Side-chain swaps in a minibinder against a Bartonella acetyltransferase

The target was an acetyltransferase from Bartonella, represented by a sequence that may cover only one domain of the protein.

Target sequence: MENPILINSNEILLVAYDKDQHIAESGPLDASQVLKIIDEADDAIQIFRINPSENNCEDISEEIAEAYVKENIEHLHEDSKVHDFVRESVAYHDLLSDLADEKYNDEMFGTYEQQHRLRPCDVL

Its binding site was built largely from strands, with a hydrophobic patch bordered by polar and acidic residues. The binder was a 63-residue miniprotein.

Starting binder sequence: SLDRLEGFDVRQLSPPFPVPAKISRPRVLIIPLKRPGEYLLVIFEPTDDPNRAIVRAYRLRRR

Predicted complex (target, then binder):
Amino acid sequence: MENPILINSNEILLVAYDKDQHIAESGPLDASQVLKIIDEADDAIQIFRINPSENNCEDISEEIAEAYVKENIEHLHEDSKVHDFVRESVAYHDLLSDLADEKYNDEMFGTYEQQHRLRPCDVL
Amino acid sequence: SLDRLEGFDVRQLSPPFPVPAKISRPRVLIIPLKRPGEYLLVIFEPTDDPNRAIVRAYRLRRR
Repeated sequence: MENPILINSNEILLVAYDKDQHIAESGPLDASQVLKIIDEADDAIQIFRINPSENNCEDISEEIAEAYVKENIEHLHEDSKVHDFVRESVAYHDLLSDLADEKYNDEMFGTYEQQHRLRPCDVL
Repeated sequence: SLDRLEGFDVRQLSPPFPVPAKISRPRVLIIPLKRPGEYLLVIFEPTDDPNRAIVRAYRLRRR
């Protein structure tokens, strides 16, 4: 399936980092390309989409954080090192909430089953 | 615009670079960052090529 374009050909991606640096790239860019650009440095704090012809700037940090979480869902947990814009995002907090629910369910049902499971040393 | 730059520390963050854009006049954006008193200043300058502009970017930090 083709990834949707997030930064059109007449637009600019601008990434602000915690340190005194930024990266800017012209479109077209899809979600994977945007994420790759962002990861060129650590601790991105805000992501912008700029249209110079319309003199418009939109903060797309949440949209990009959703893409980041979706692409990394199998690796992310509460101790993962992530960019600041991801750490503060709704998408990341929803993921952590889902993981907490899974841990609770495992403790209620998985741990109970483990305590009642026979171990090899319990069986002759 | 220049009046608003007085009282700020200004740091150019990267070399200027070309982008596709159809502009005939310089365009200026001042973008607030999450940290109070910090902004990005982004300037698009037209070139001899009507389909290309040069981007200059600065971080502004209020003193």

In the starting complex, nonpolar binder side chains covered target I12, L14, F48, I50 and P52, while basic ones paired with target D18, D20 and E88. All structures and binding effects described here were predicted computationally, and none was measured in an experiment. Each variant carried one swap in the binder and was compared with the template, meaning the best design up to that point.

1. A57I, in the binder's fifth strand, ranked worse than the starting design. Alanine had rested against target H22, whereas the isoleucine variant could not be placed on the target with confidence. Its contacts therefore offered no explanation, and the starting design remained the template.

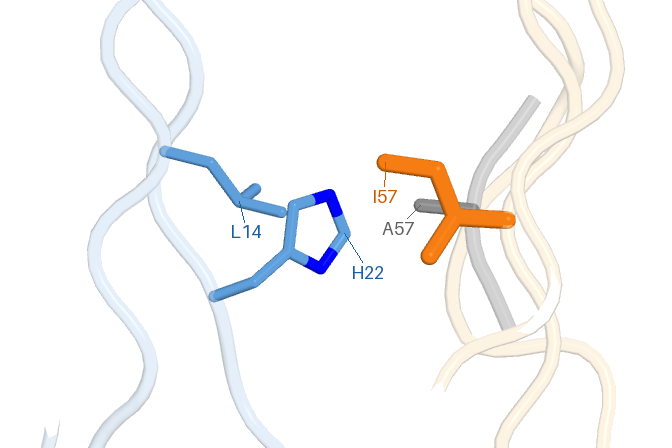
Binder swap A57I near target L14 and H22, with the old side chain in gray, the new one in orange and target residues in blue. Here and below, any dashes link polar atoms that lie close in one sampled model; only those that persist from model to model count as bonds in the text.

2. With V55I, also in the fifth strand, computed binding went up. Neither valine nor isoleucine made a steady contact with the target, so the interface did not account for the gain. The extra methylene may have improved packing within the binder. This variant became the template.

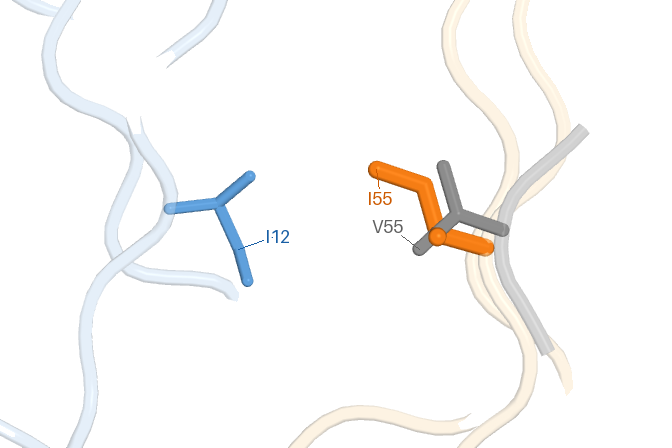
Binder swap V55I, shown with target I12.

3. The loop swap L13V was predicted to be neutral. Leucine had lain against target H22, and the shorter valine made no lasting contact with the target. That contact thus appeared to contribute little. With nothing gained, the template kept its leucine.

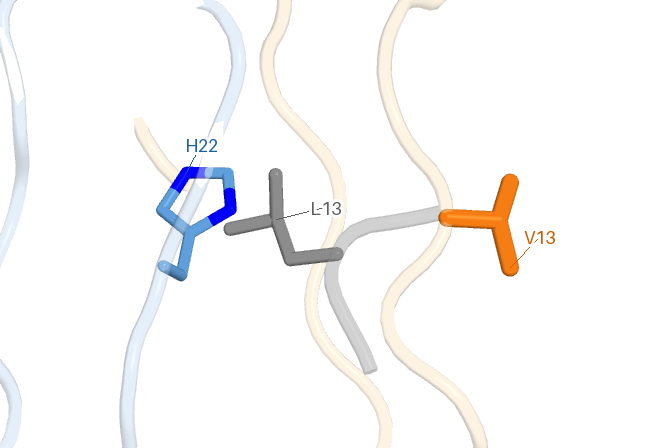
Binder swap L13V, shown with target H22.

4. L29R, in the third strand, was predicted to be strongly deleterious. Leucine had contacted target I50 and N55, but with arginine no reliable binding arrangement emerged. A charged group is costly to shield from water, and it was probably ill suited to a spot beside the hydrophobic target I50. The swap was dropped.

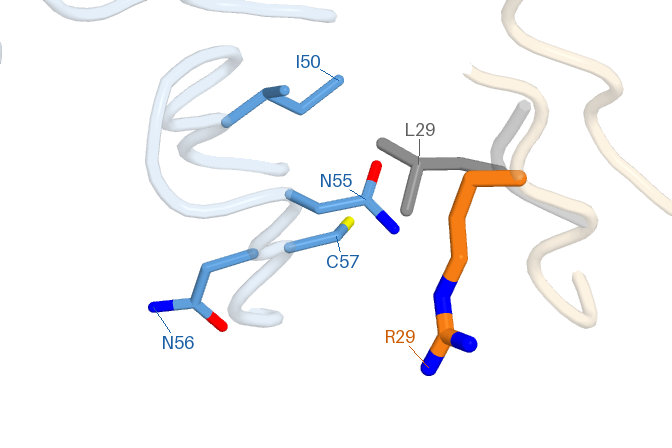
Binder swap L29R, with the variant overlaid on the earlier design's pose beside target I50, N55, N56 and C57.

5. L29F, at the same position, ranked better. Phenylalanine kept leucine's contacts with target I50 and N55 and also reached P52, N56 and C57. The broad, uncharged ring seemed to cover this surface more fully, enough to outweigh the loss of contact between binder A21 and target P52. The swap joined V55I in the template.

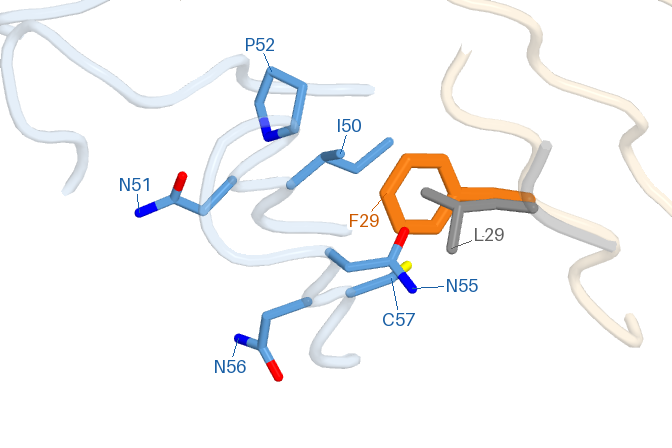
Binder swap L29F among target I50, N51, P52, N55, N56 and C57.

6. Computed binding went down with L40F, in the fourth strand. Leucine had touched target L14, and the ring added target A16, H22 and F48, but elsewhere binder P20 lost its contact with target S26. The extra bulk may have shifted the way the binder sat, a reminder that wider local contact need not improve a whole interface. Leucine was retained.

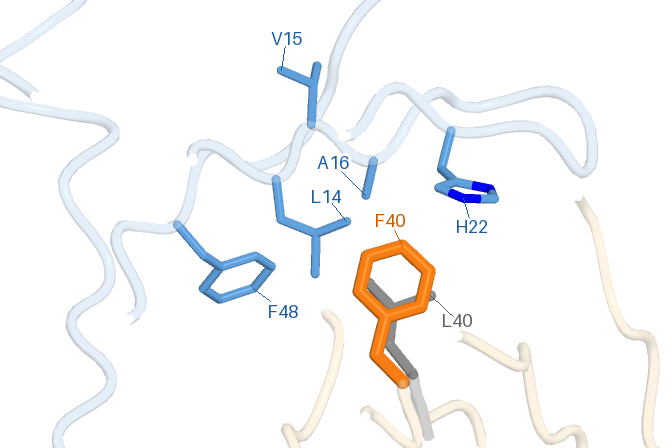
Binder swap L40F with target L14, V15, A16, H22 and F48.

7. L13I ranked about level with the template. In this background the loop leucine touched target D20, Q21 and H22, while isoleucine touched only H22. As with valine, giving up contact had little effect, which suggested that the position tolerated aliphatic side chains of different shapes. The template was unchanged.

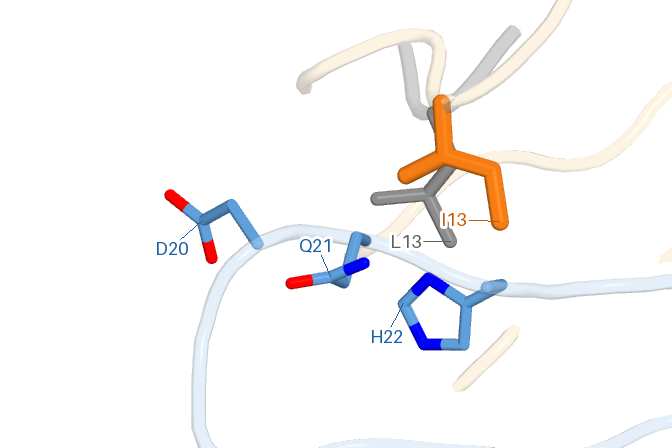
Binder swap L13I beside target D20, Q21 and H22.

8. R27E, a charge reversal in the third strand, ranked far worse. Arginine had hydrogen-bonded to the backbone of target P52 and lain along P52 and N55, which glutamate only grazed. The salt bridges from binder R35 to target D18 and from binder R61 to target D20 also disappeared, as did the contact of binder L40 with target L14. Glutamate is shorter and cannot donate a hydrogen bond to a backbone carbonyl, so the swap probably removed an anchor. It was not kept.

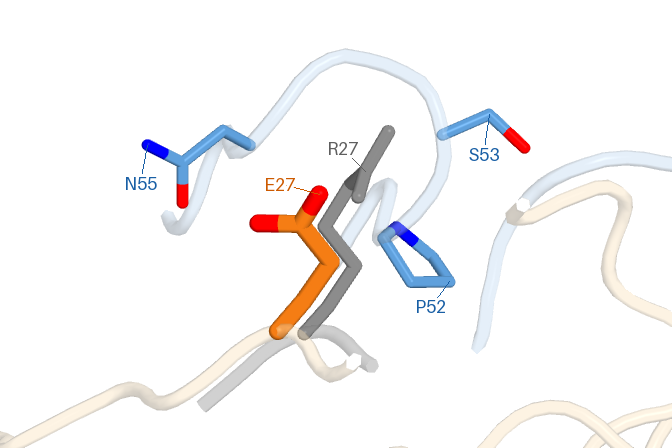
Binder swap R27E beside target P52, S53 and N55.

9. The same reversal in the binder's first helix, R4E, left computed binding essentially unchanged. Neither residue engaged the target steadily. Set beside R27E, this suggested that the location of an arginine mattered more than its contribution to net charge. The template retained R4.

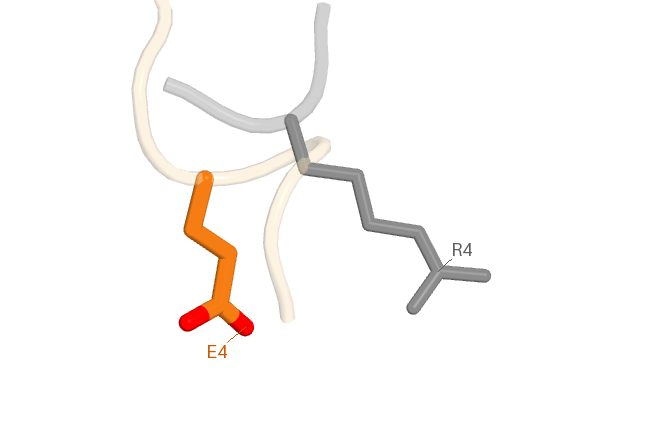
Binder swap R4E, with the old binder overlaid on the new pose and no target residue near enough to draw.

10. A57I, now made on the template carrying V55I and L29F, was predicted to be beneficial. Isoleucine sat against target H22 just as alanine had, so no new partner explained the gain. Since the identical swap had ranked worse in the starting design, its value evidently depended on the background. The larger side chain may have fitted more snugly once the other swaps were present, although their separate roles were not isolated. A57I was carried forward.

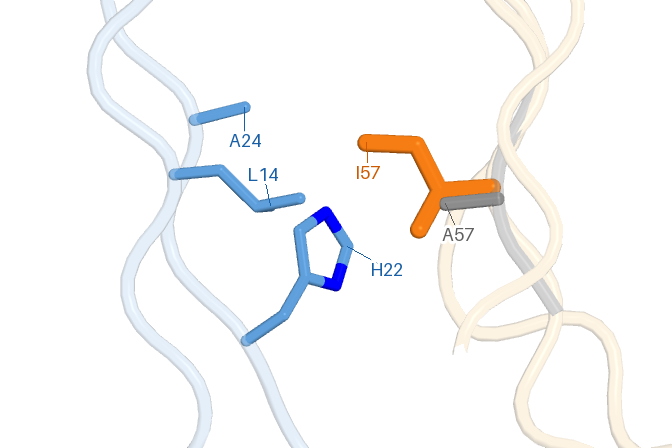
Binder swap A57I with target L14, H22 and A24.

11. P32L, in the third strand, sent computed binding sharply down. Proline and leucine alike made only glancing contact with target Q46 and F48. The losses lay elsewhere: binder L13 left target D20, and binder R27 lost both its hydrogen bond and its packing with target P52. Proline restricts the backbone, and here it may have held the strand in a shape that positioned other residues. It stayed in the template.

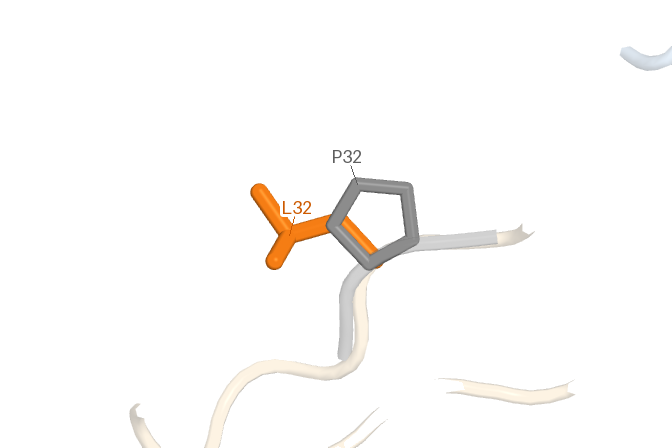
Binder swap P32L, with no target residue close enough to be shown.

12. The neighbouring swap I31M ranked worse. Methionine met target F48 and C57, as isoleucine had, and binder P32 gained a backbone hydrogen bond to target Q46. However, binder K34 lost its hydrogen bond to the backbone of target I45, and binder R59 lost those to the backbone of target Y17 and K19. The stiffer, beta-branched isoleucine may have seated the strand better, and it was retained.

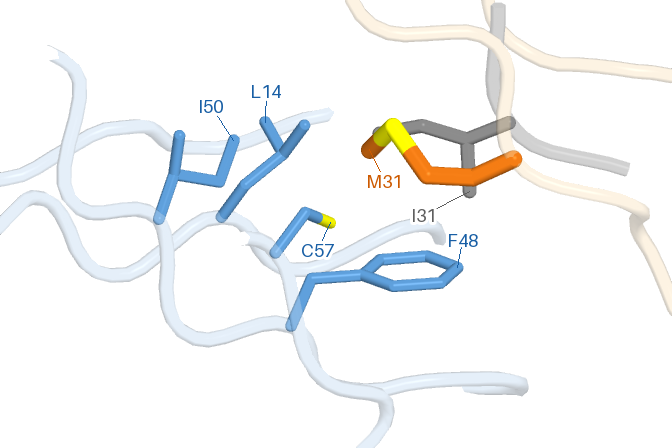
Binder swap I31M among target L14, F48, I50 and C57.

13. A large drop in computed binding followed the loop swap K34E. Lysine had formed salt bridges with target D84 and E88, hydrogen-bonded to the backbone of target I45, and engaged target Q46 through packing and a backbone hydrogen bond. The glutamate variant had no dependable placement on the target. Repulsion from the acidic residues that lysine had paired with was a likely cause, and the swap was discarded.

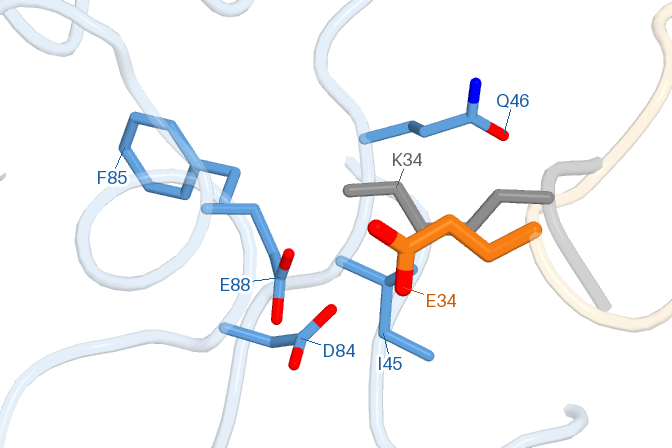
Binder swap K34E with target I45, Q46, D84, F85 and E88.

14. I57P was predicted to be deleterious. Proline still rested on target H22, so the contacts did not explain the decline. Proline lacks a backbone amide hydrogen and generally fits poorly within a sheet, and it may have distorted the fifth strand. The template kept isoleucine.

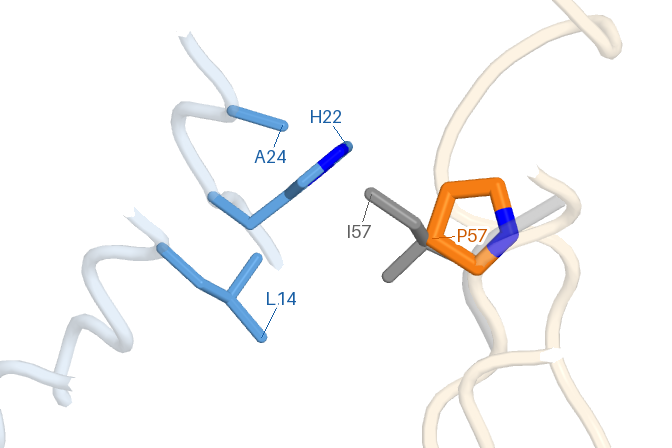
Binder swap I57P near target L14, H22 and A24.

15. R27P ranked far below the template. Proline preserved contact with target P52 but lost arginine's hydrogen bond to that residue's backbone and its contact with target N55. A new contact between binder F17 and target A24 did not compensate. Touching target P52 was apparently not enough, although strain from a proline in the strand could also have contributed. Arginine remained.

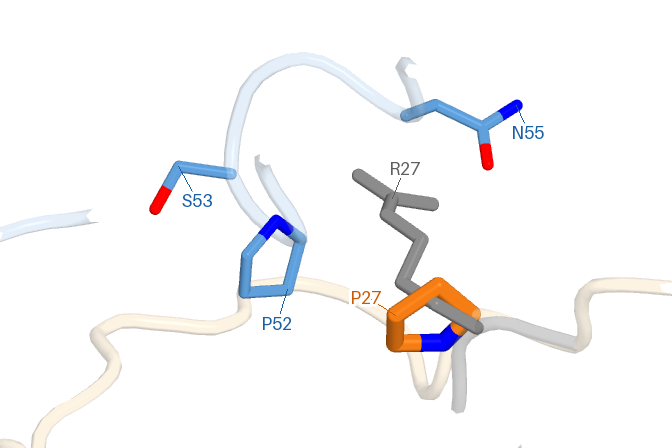
Binder swap R27P beside target P52, S53 and N55.

16. For F29E, the prediction was strongly deleterious. The ring had spanned target I50, P52, N55, N56 and C57, whereas the glutamate variant could not be positioned reliably. Together with L29R, this suggested that the patch disfavored charge of either sign, probably because covering it meant stripping water from the side chain. Phenylalanine was kept.

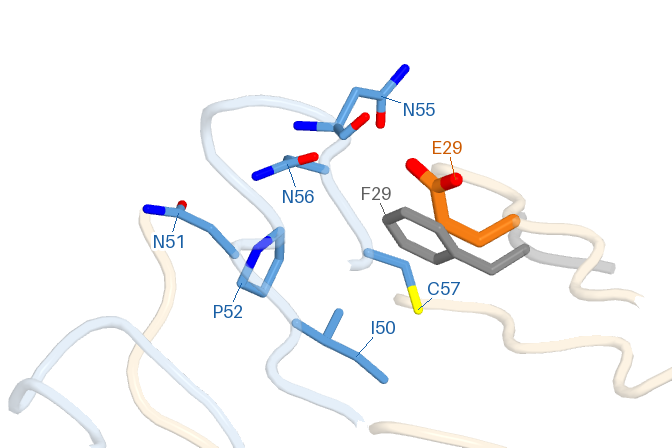
Binder swap F29E among target I50, N51, P52, N55, N56 and C57.

17. When R27E was repeated on the template that included A57I, computed binding again went steeply down. Glutamate lost the hydrogen bond to the backbone of target P52 and scarcely reached P52 or N55. This time no losses appeared elsewhere, which strengthened the inference that arginine's own contacts were what mattered. The template stood.

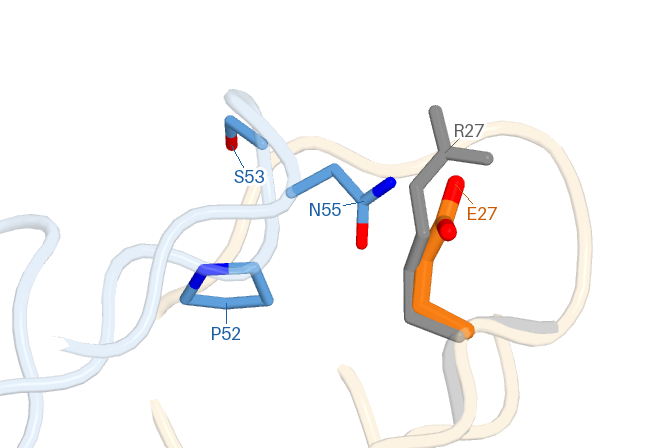
Binder swap R27E, shown with target P52, S53 and N55.

18. F29W ranked far worse. Tryptophan contacted the same target residues as phenylalanine, namely I50, P52, N55, N56 and C57, while binder K34 lost its hydrogen bond to the backbone of target I45. That change alone did not clearly explain so large a fall. The bigger indole ring may have exceeded the available space and nudged the binder out of position. The swap was not adopted.

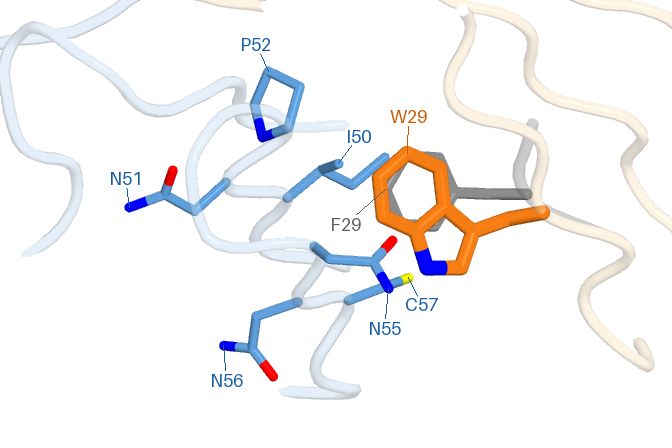
Binder swap F29W among target I50, N51, P52, N55, N56 and C57.

The best design overall combined L29F, V55I and A57I. It ranked far better than the starting design, and its interface was predicted with confidence.

Final binder sequence: SLDRLEGFDVRQLSPPFPVPAKISRPRVFIIPLKRPGEYLLVIFEPTDDPNRAIIRIYRLRRR

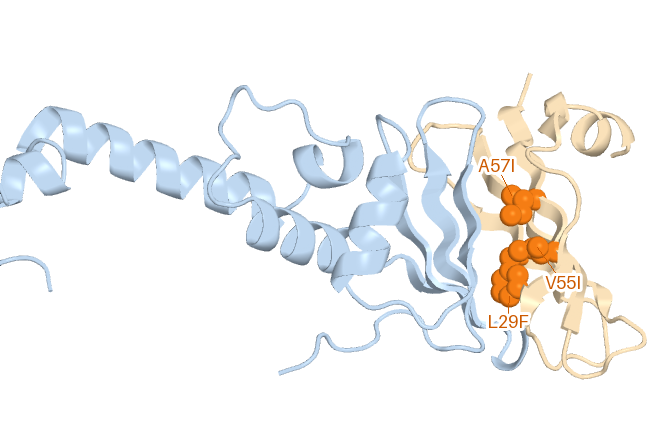
The whole final complex, with the target in pale blue, the binder in pale orange and the side chains that differ from the start as orange spheres.

Taken together, the predictions favored a binder with a closely fitted hydrophobic centre. Binder position 29 did best with phenylalanine over the target surface around I50 and C57, ahead of leucine, while tryptophan and charged residues fared very poorly. Isoleucine was preferred to methionine at binder position 31, against target F48, and leucine to phenylalanine at position 40, against target L14. Isoleucine also helped at binder position 55, without steady target contact, and at position 57, against target H22, though only on the template carrying V55I and L29F.

Around this centre, the predictions favored long, basic side chains: binder R27 reaching the backbone of target P52, and binder K34 pairing with target D84 and E88. Binder R11, R35, R59 and R61 engaged the target stretch from Y17 to D20, and binder F44 covered target I12, I50 and P52, but these positions were not varied. Binder positions 4 and 13 tolerated the swaps tried. The changes to avoid in the binder, on these predictions, were acidic residues at 27 or 34, charge at 29, excess bulk at 29 or 40, proline at 27 or 57, and replacement of the existing proline at 32.